# Substitutions in a minibinder against the response regulator DrrA

The binder covers a patch of DrrA, a response regulator from Bacteroidota, formed by one exposed helix and the loops beside it. Nonpolar side chains occupy the middle of this patch, while acidic residues and a lysine line its rim.

Target sequence: MKKKVLLCDNDPDIIEIVSLILSGKGFQVFISTNCEEVPQKIDKYDPDLIIMDLWIPEMGGEKATVLLKNTPKYQDIPVIILSANNEIENISKRSGADGFIAKPFEIKELVDKINSYINGGAK

Starting binder, 88 residues: HKIAGHTFEEIYEMAGGNRESALVLVMLMALIDGASAEEAAKAFSDKEEIKRARKKFLRLLRKVGASEKSIKKAIKIADEVEEAFDKQ

Here is the predicted structure of the unmutated complex.
């Protein structure tokens, strides 16, 4: 049974490359291009992990993460923030994100981080 | 013939049914999944395809913020794929 990742980003190029990387590693990838759809996509696809971009409209990834982590139905789904913002560690802590990947990064770092939360953290 | 343990038909479906995206995925598999340049080269029909896939591969990696180290590795992989294609 393939592990499922919800990628929250509205940049078509980011969506393509991250989807290709993860699909190549055996993940099933679903997309949300805005914060409004995130709960509906979670309910529909039951993802094992969420990757959250900070610039996703309208409220942004930090506030979206806070809302997910304060909603009992969603709070246990791992959320990883992906951003070039030099405040990313502080943003991750105050939003309740489970982790972050700062740009620039090694491509292997993305895959290893996701696997650590899907395979190691819950099992 | 397989690339990182997958047939090209499987790779094509992983890439959403788009050949250009599938060829980018082939280069990704050479970079991060242990596919050899020789395996990857067999997916391409001609050198123009390699050039287009290389250009898109590097552009997308830079867009996601891939490190300079990753970009250098990707350039080396793309060079090796082209060299392997030429030897076929």
């Amino acid at each position: 049974m393939k592990k499922k990742v919800l990628l929250c980003d509205n940049d078509p190029d980011i969506i393509e490359i991250v989807s290709l990387i993860l699909s190549g590693k055996g993940f099933q990838v679903f997309i949300s291009t805005n914060c409004e759809e995130v709960p509906q996509k979670i309910d529909k696809y039951d993802p094992d992990l969420i990757i959250m971009d900070l610039w996703i409209p309208e409220m942004g990834g930090e506030k979206a993460t806070v809302l997910l982590k304060n909603t009992p139905k969603y709070q246990d789904i791992p959320v990883i923030i992906l951003s070039a913002n030099n405040e990313i560690e502080n943003i991750s802590k105050r939003s309740g994100a489970d982790g972050f990947i700062a740009k620039p990064f090694e491509i292997k770092e993305l895959v290893d981080k996701i696997n650590s939360y899907i395979n190691g953290g819950a099992k | 013939h397989k690339i990182a343990g997958h047939t090209f038909e499987e790779i094509y479906e992983m890439a959403g049914g788009n050949r250009e995206s599938a060829l980018v995925l082939v280069m990704l598999m050479a970079l991060i999944d242990g596919a050899s340049a020789e395996e990857a080269a067999k997916a391409f029909s001609d050198k123009e395809e390699i050039k287009r896939a290389r250009k898109k591969f590097l552009r997308l990696l830079r867009k996601v913020g891939a490190s300079e180290k990753s970009i250098k590795k990707a350039i080396k992989i793309a060079d090796e794929v082209e060299e392997a294609f030429d030897k076929q």

At the start, binder helices 2 and 4 lay Leu28, Leu60 and Val64 over target Ile17 and its neighbours. Binder Lys56, Arg59 and Lys63 face the acidic edge formed by target Asp11, Asp13 and Glu16.

All structures and binding outcomes here are computed predictions, untested by experiment. Each design is made from the template, meaning the best design so far.

## S21T

The binder with S21T is predicted to underperform the template. Like serine, Thr21 in helix 2 hydrogen-bonds to target Glu16, and it also touches target Leu20, but binder Lys63 loses its salt bridge to target Asp13. The added methyl group may shift how the helix sits. Ser21 stays.

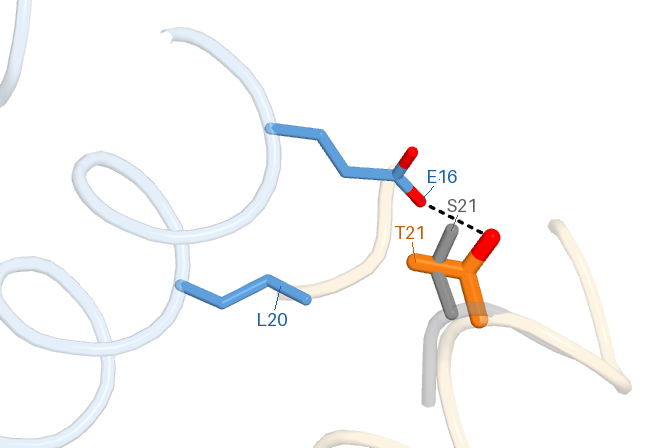
S21T is shown with the old side chain in gray, the new one in orange, and target Glu16 and Leu20 in blue. Each close-up shows one of several predicted models, with close polar atoms joined by dashes; the description keeps to bonds found in a majority of the models.

## R59G + G65W

In predicted binding, R59G + G65W is neither a gain nor a loss, and the template stands. Gly59 in helix 4 gives up a salt bridge to target Asp13. In the following loop, Trp65 exchanges glycine's backbone hydrogen bond with target Phe105 for a hydrogen bond to target Glu106 and contact with Glu106 and Ile107. These changes may offset each other, or each may matter little.

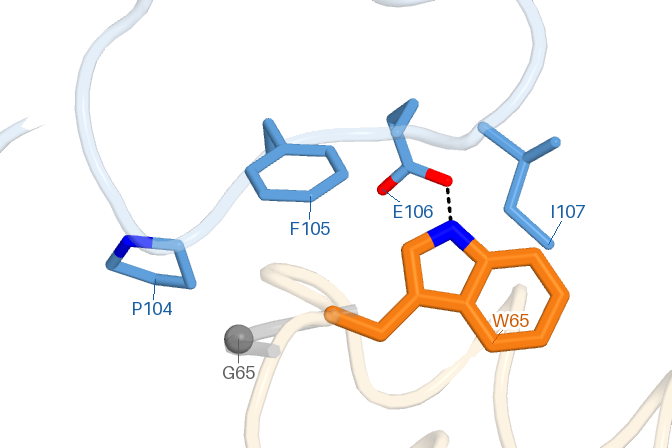
G65W appears beside target Pro104, Phe105, Glu106 and Ile107, with the old binder laid onto the new pose.

## S21V

With S21V installed, the binder is expected to be far inferior to the template. Valine rests against target Leu20 but has no hydroxyl for target Glu16, and binder Val24 loses its own contact with Leu20. Valine and threonine both branch at the beta carbon, which suggests that this shape fits poorly here, especially without the hydrogen bond.

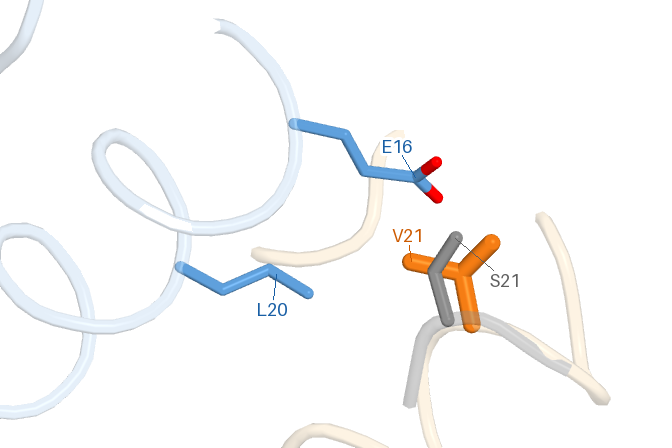
S21V is shown with target Glu16 and Leu20.

## L60A + K63M

The binder bearing L60A + K63M is predicted to stick to the target far worse than the template. In helix 4, Ala60 still reaches target Ile17 but no longer Asp13 or Glu16. Met63 stays against target Asp13, without lysine's salt bridges to Asp11 and Asp13 or its contact with Ile14. Packing and charge pairing are lost together, so their costs cannot be separated.

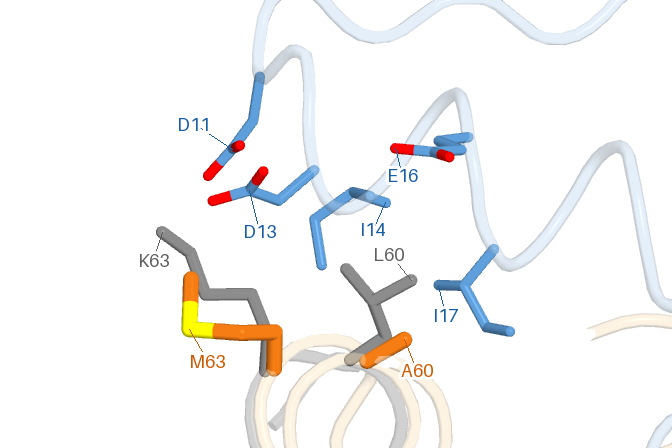
L60A + K63M is shown with target Asp11, Asp13, Ile14, Glu16 and Ile17.

## F8L

The binder with F8L roughly matches the template in modelled binding. Neither side chain at this helix 1 position makes lasting contact with the target, which probably explains the indifference. Phe8 is retained.

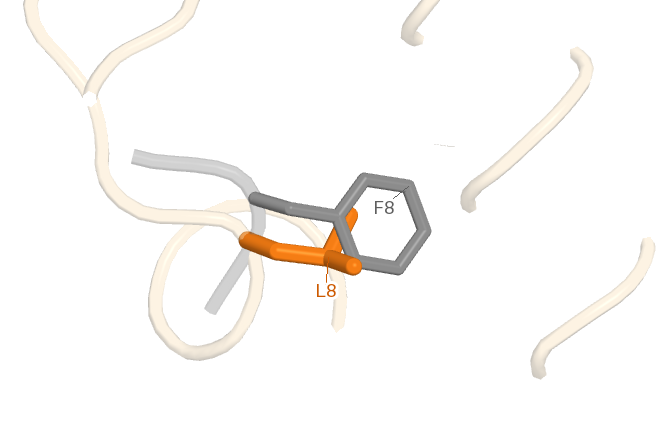
F8L is shown with no target residue near enough to draw.

## L25E + A53V

In terms of predicted binding, L25E + A53V is an improvement, and this design becomes the template. Glu25 in helix 2 lies against target Leu20 as leucine does, while position 53 in helix 4 remains off the interface. Elsewhere, binder Met14 gains contact with target Ser23, and binder Lys63 stops pressing against target Asp13 but keeps the salt bridge. These contacts do not clearly explain the gain or assign it to either substitution.

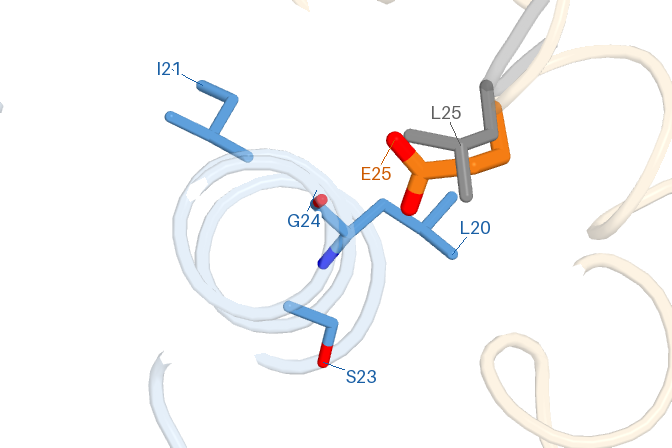
L25E is shown with target Leu20, Ile21, Ser23 and Gly24.

## L60D + K63Y

With L60D + K63Y installed, the design is expected to be a much poorer binder than the template. Asp60 retains only the contact with target Ile17 and brings a negative charge near the acidic edge. Tyr63 hydrogen-bonds to target Asp11 and lies along Asp13 and Ile14, but cannot form salt bridges. Binder Arg59 also parts from target Asp13, and binder Leu28 from target Ile17. New contacts elsewhere apparently cannot offset the poorer charge match and packing.

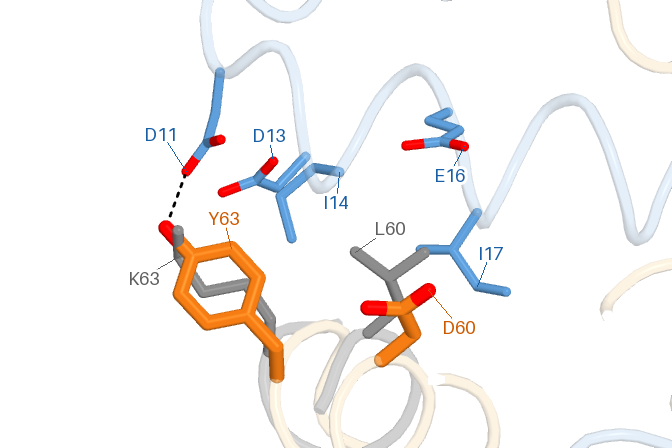
L60D + K63Y appears beside target Asp11, Asp13, Ile14, Glu16 and Ile17.

## S70D

The binder bearing S70D is predicted to hold the target better than the template, and replaces it. Asp70 in helix 5 keeps serine's contact with target Ile107 and the hydrogen bond to its backbone. Hydrogen bonds from binder positions 67 and 70 to target Glu106 disappear, and Ser67 rather than Lys69 now leans on that glutamate. Aspartate may be a better partner for the backbone NH of Ile107, although the contacts alone do not establish this.

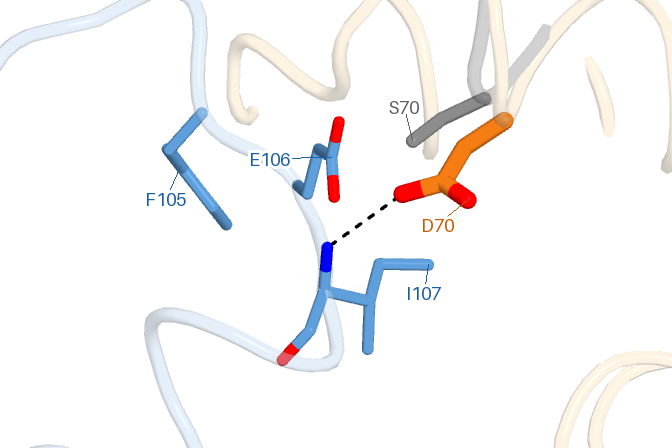
S70D is shown with target Phe105, Glu106 and Ile107.

## D70N

The binder with D70N about equals the template in computed binding. Asn70 preserves the hydrogen bond to the target Ile107 backbone and adds another to target Glu106, which also regains its earlier contacts with binder Ser67 and Lys69. A short hydrogen-bond acceptor therefore seems more important here than a negative charge. Asp70 stays.

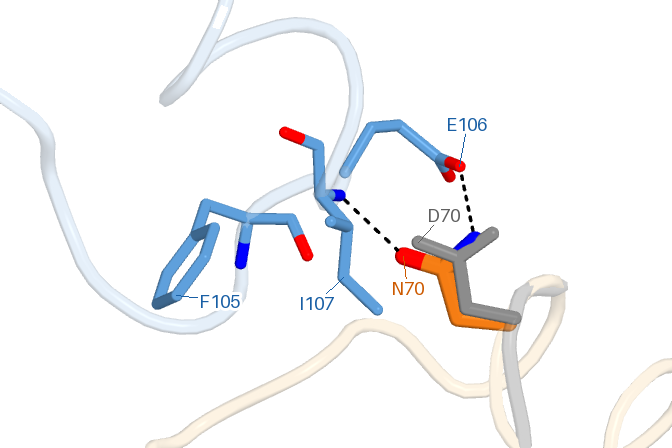
D70N appears beside target Phe105, Glu106 and Ile107.

## E25Y + K63Q

For predicted binding, E25Y + K63Q is a large step backward from the template. Tyr25 keeps contact with target Leu20 and hydrogen-bonds to the backbone of target Gly24, while binder Met14 leaves target Ser23. Neutral Gln63 touches target Asp13 but forfeits the salt bridges to Asp11 and Asp13. The missing charge is a plausible cause, though the tyrosine may contribute.

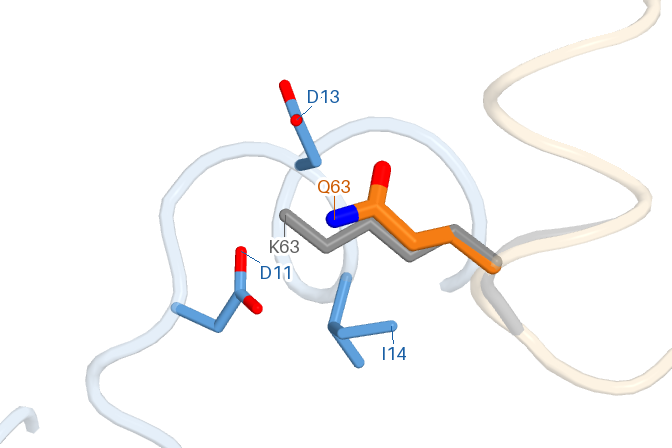
K63Q is shown with target Asp11, Asp13 and Ile14.

## S21A + V64L

With S21A + V64L installed, the binder is expected to be about equivalent to the template, which is kept. Ala21 loses the hydrogen bond to target Glu16 and only grazes the surface. Leu64, at the end of helix 4, covers target Ile17 and Phe105 but no longer Ile14. Unless leucine compensates, the serine hydrogen bond appears dispensable, supporting branching as the difficulty with Thr21 and Val21.

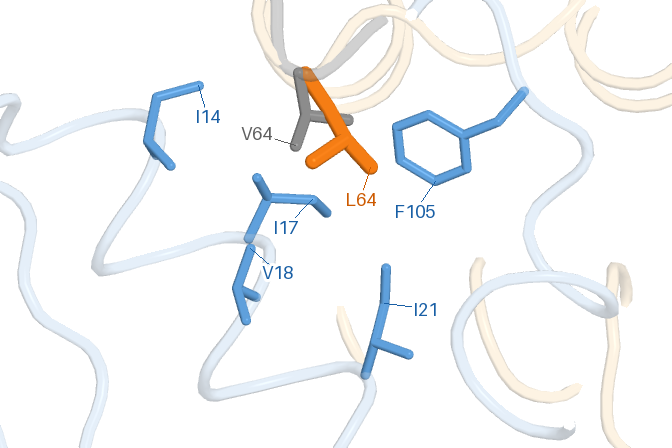
V64L is shown with target Ile14, Ile17, Val18, Ile21 and Phe105.

## L28M + V64S

The binder bearing L28M + V64S is modelled as adhering far less well than the template. Met28 in helix 2 preserves leucine's contacts with target Ile17, Leu20 and Ile21, whereas Ser64 loses target Ile14 and Phe105. The salt bridge from binder Asp33 to target Lys25 also breaks. A small polar residue on this nonpolar patch is the likelier liability, but neither substitution is tested alone.

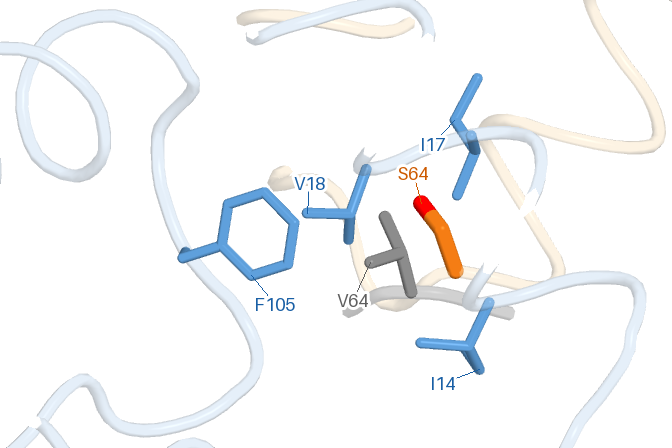
V64S is shown with target Ile14, Ile17, Val18 and Phe105.

## E25P + G65V

The binder with E25P + G65V is predicted to fall far short of the template. It cannot be placed reliably on the target, so contacts offer no explanation. Proline may disrupt helix 2, and valine may strain the loop beside target Phe105, although the earlier Trp65 design suggests that glycine is not essential there.

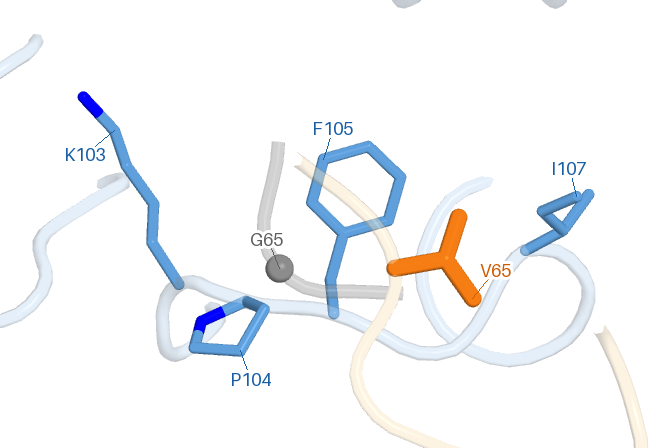
G65V is shown with target Lys103, Pro104, Phe105 and Ile107.

## R59N

In computed binding, R59N brings no clear gain or loss, and Arg59 remains. Asn59 loses the salt bridge to target Asp13 and forms nothing lasting in its place. Together with the Gly59 design, this suggests that the bridge adds little, perhaps because binder Lys63 already pairs with that aspartate.

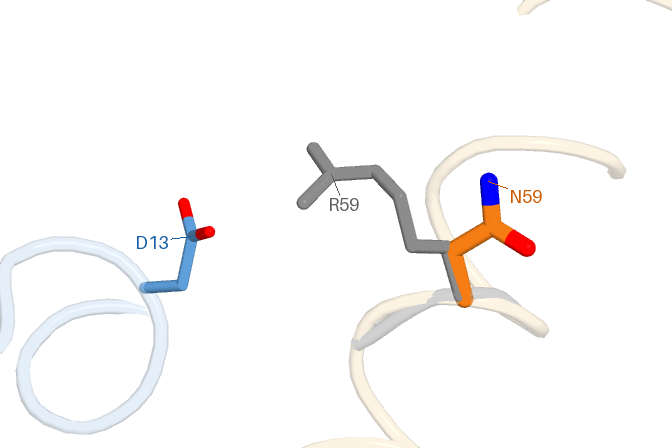
R59N is shown with target Asp13.

## E25K + A66G

With E25K + A66G installed, the binder is expected to be inferior to the template. Lys25 gains hydrogen bonds to target Ser23 and the Leu20 backbone, but brings its positive charge close to target Lys25. Binder Ile32 loses its hold on that target lysine, including a backbone hydrogen bond. Loop position 66 only brushes the target before and after, so repulsion is a reasonable explanation, though added loop flexibility is also possible.

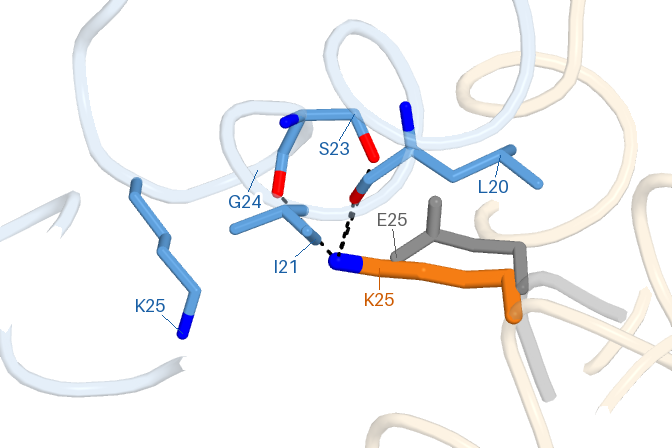
E25K is shown with target Leu20, Ile21, Ser23, Gly24 and Lys25.

## L61F

The binder bearing L61F is predicted to stick less well than the template. In helix 4, Leu61 meets target Ile17, whereas Phe61 meets target Ile107 instead. Binder Glu25 gains a hydrogen bond to the backbone of target Gly24. The rigid ring may fit the nonpolar centre less well than leucine does.

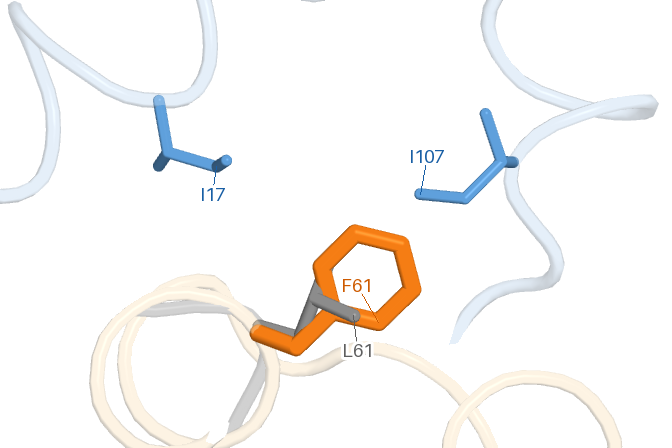
L61F is shown with target Ile17 and Ile107.

## L28K + D70E

The binder with L28K + D70E underperforms the template by a wide predicted margin. Lys28 hydrogen-bonds to the backbone of target Leu20 but abandons the nonpolar contacts with Ile17, Leu20 and Ile21. The longer Glu70 loses the hydrogen bond to the target Ile107 backbone and puts its charge near target Glu106. Either change could account for the decline.

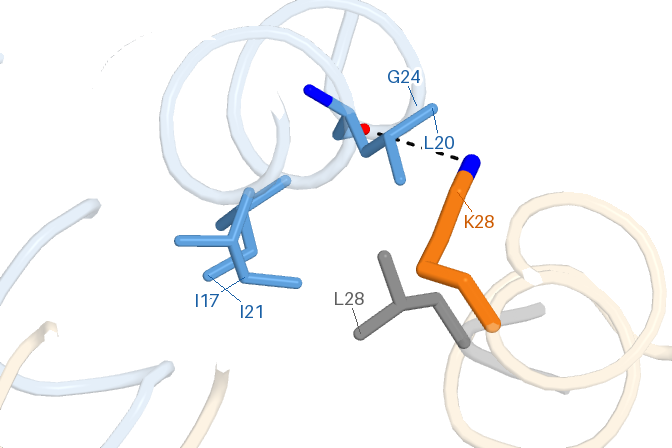
L28K is shown with target Ile17, Leu20, Ile21 and Gly24.

## E25L + V64L

In terms of modelled binding, E25L + V64L is about level with the template and is not adopted. Leu25 touches target Leu20 as glutamate does, and Leu64 again keeps target Ile17 and Phe105 while losing Ile14. Binder Ala66 gains contact with target Ile107. Restoring Leu25 has no evident cost in this pairing, which cautions against crediting Glu25 alone for the earlier gain.

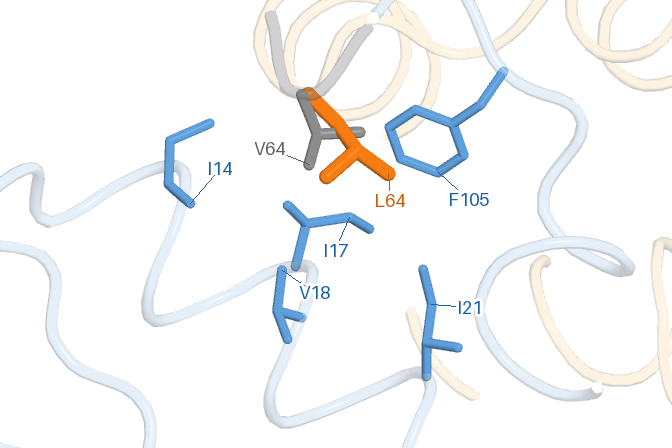
V64L appears beside target Ile14, Ile17, Val18, Ile21 and Phe105.

## K63N + D70I

With K63N + D70I installed, the binder is expected to be far weaker than the template. No dependable bound arrangement emerges, so any explanation rests on chemistry. Asn63 lacks the charge to pair with target Asp11 and Asp13, and the Ile70 side chain cannot hydrogen-bond to the target Ile107 backbone.

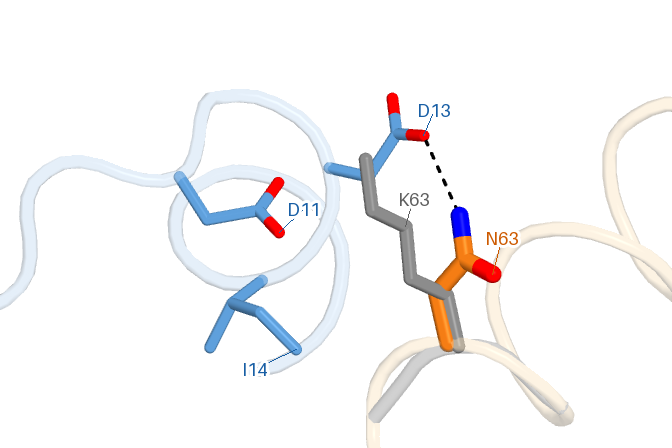
K63N is shown with target Asp11, Asp13 and Ile14.

## L25E + A53V + S70D

The best design overall carries L25E + A53V + S70D. It is predicted to bind far better than the starting design, and its interface is modelled with confidence.

Final sequence: HKIAGHTFEEIYEMAGGNRESALVEVMLMALIDGASAEEAAKAFSDKEEIKRVRKKFLRLLRKVGASEKDIKKAIKIADEVEEAFDKQ

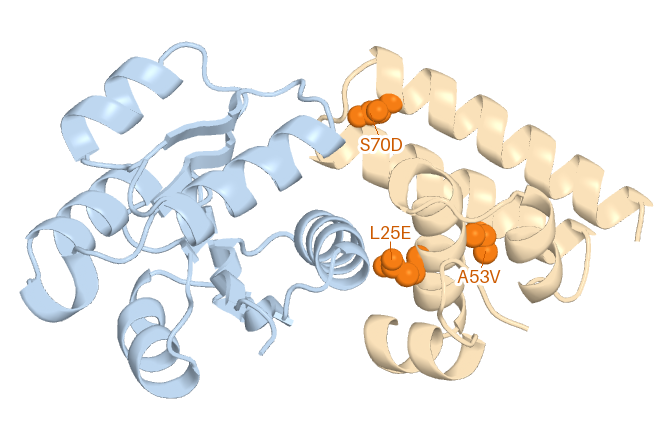
The whole final complex shows the target in pale blue and the binder in pale orange, with the side chains changed by L25E + A53V + S70D as orange spheres.

## What DrrA wants from a binder

The predictions favor aliphatic side chains at binder positions 28, 60, 61 and 64, covering target Ile17 and nearby Leu20, Ile21 and Phe105. Leucine suits positions 28, 60 and 61, and either valine or leucine suits 64.

At the rim, they favor Lys63 against target Asp11 and Asp13. Every design lacking it fares far worse, although each also carries another substitution. Position 70 does best with aspartate or asparagine reaching the target Ile107 backbone, and position 21 with a small residue such as serine or alanine. Position 25 accepts glutamate or leucine, while Phe8 and Arg59 appear replaceable.

The predictions argue against beta-branching at binder position 21 and phenylalanine at 61. On the less direct evidence of paired substitutions, they also disfavor small or charged residues over the nonpolar centre, proline within helix 2, and like charges close to target Lys25 or Glu106.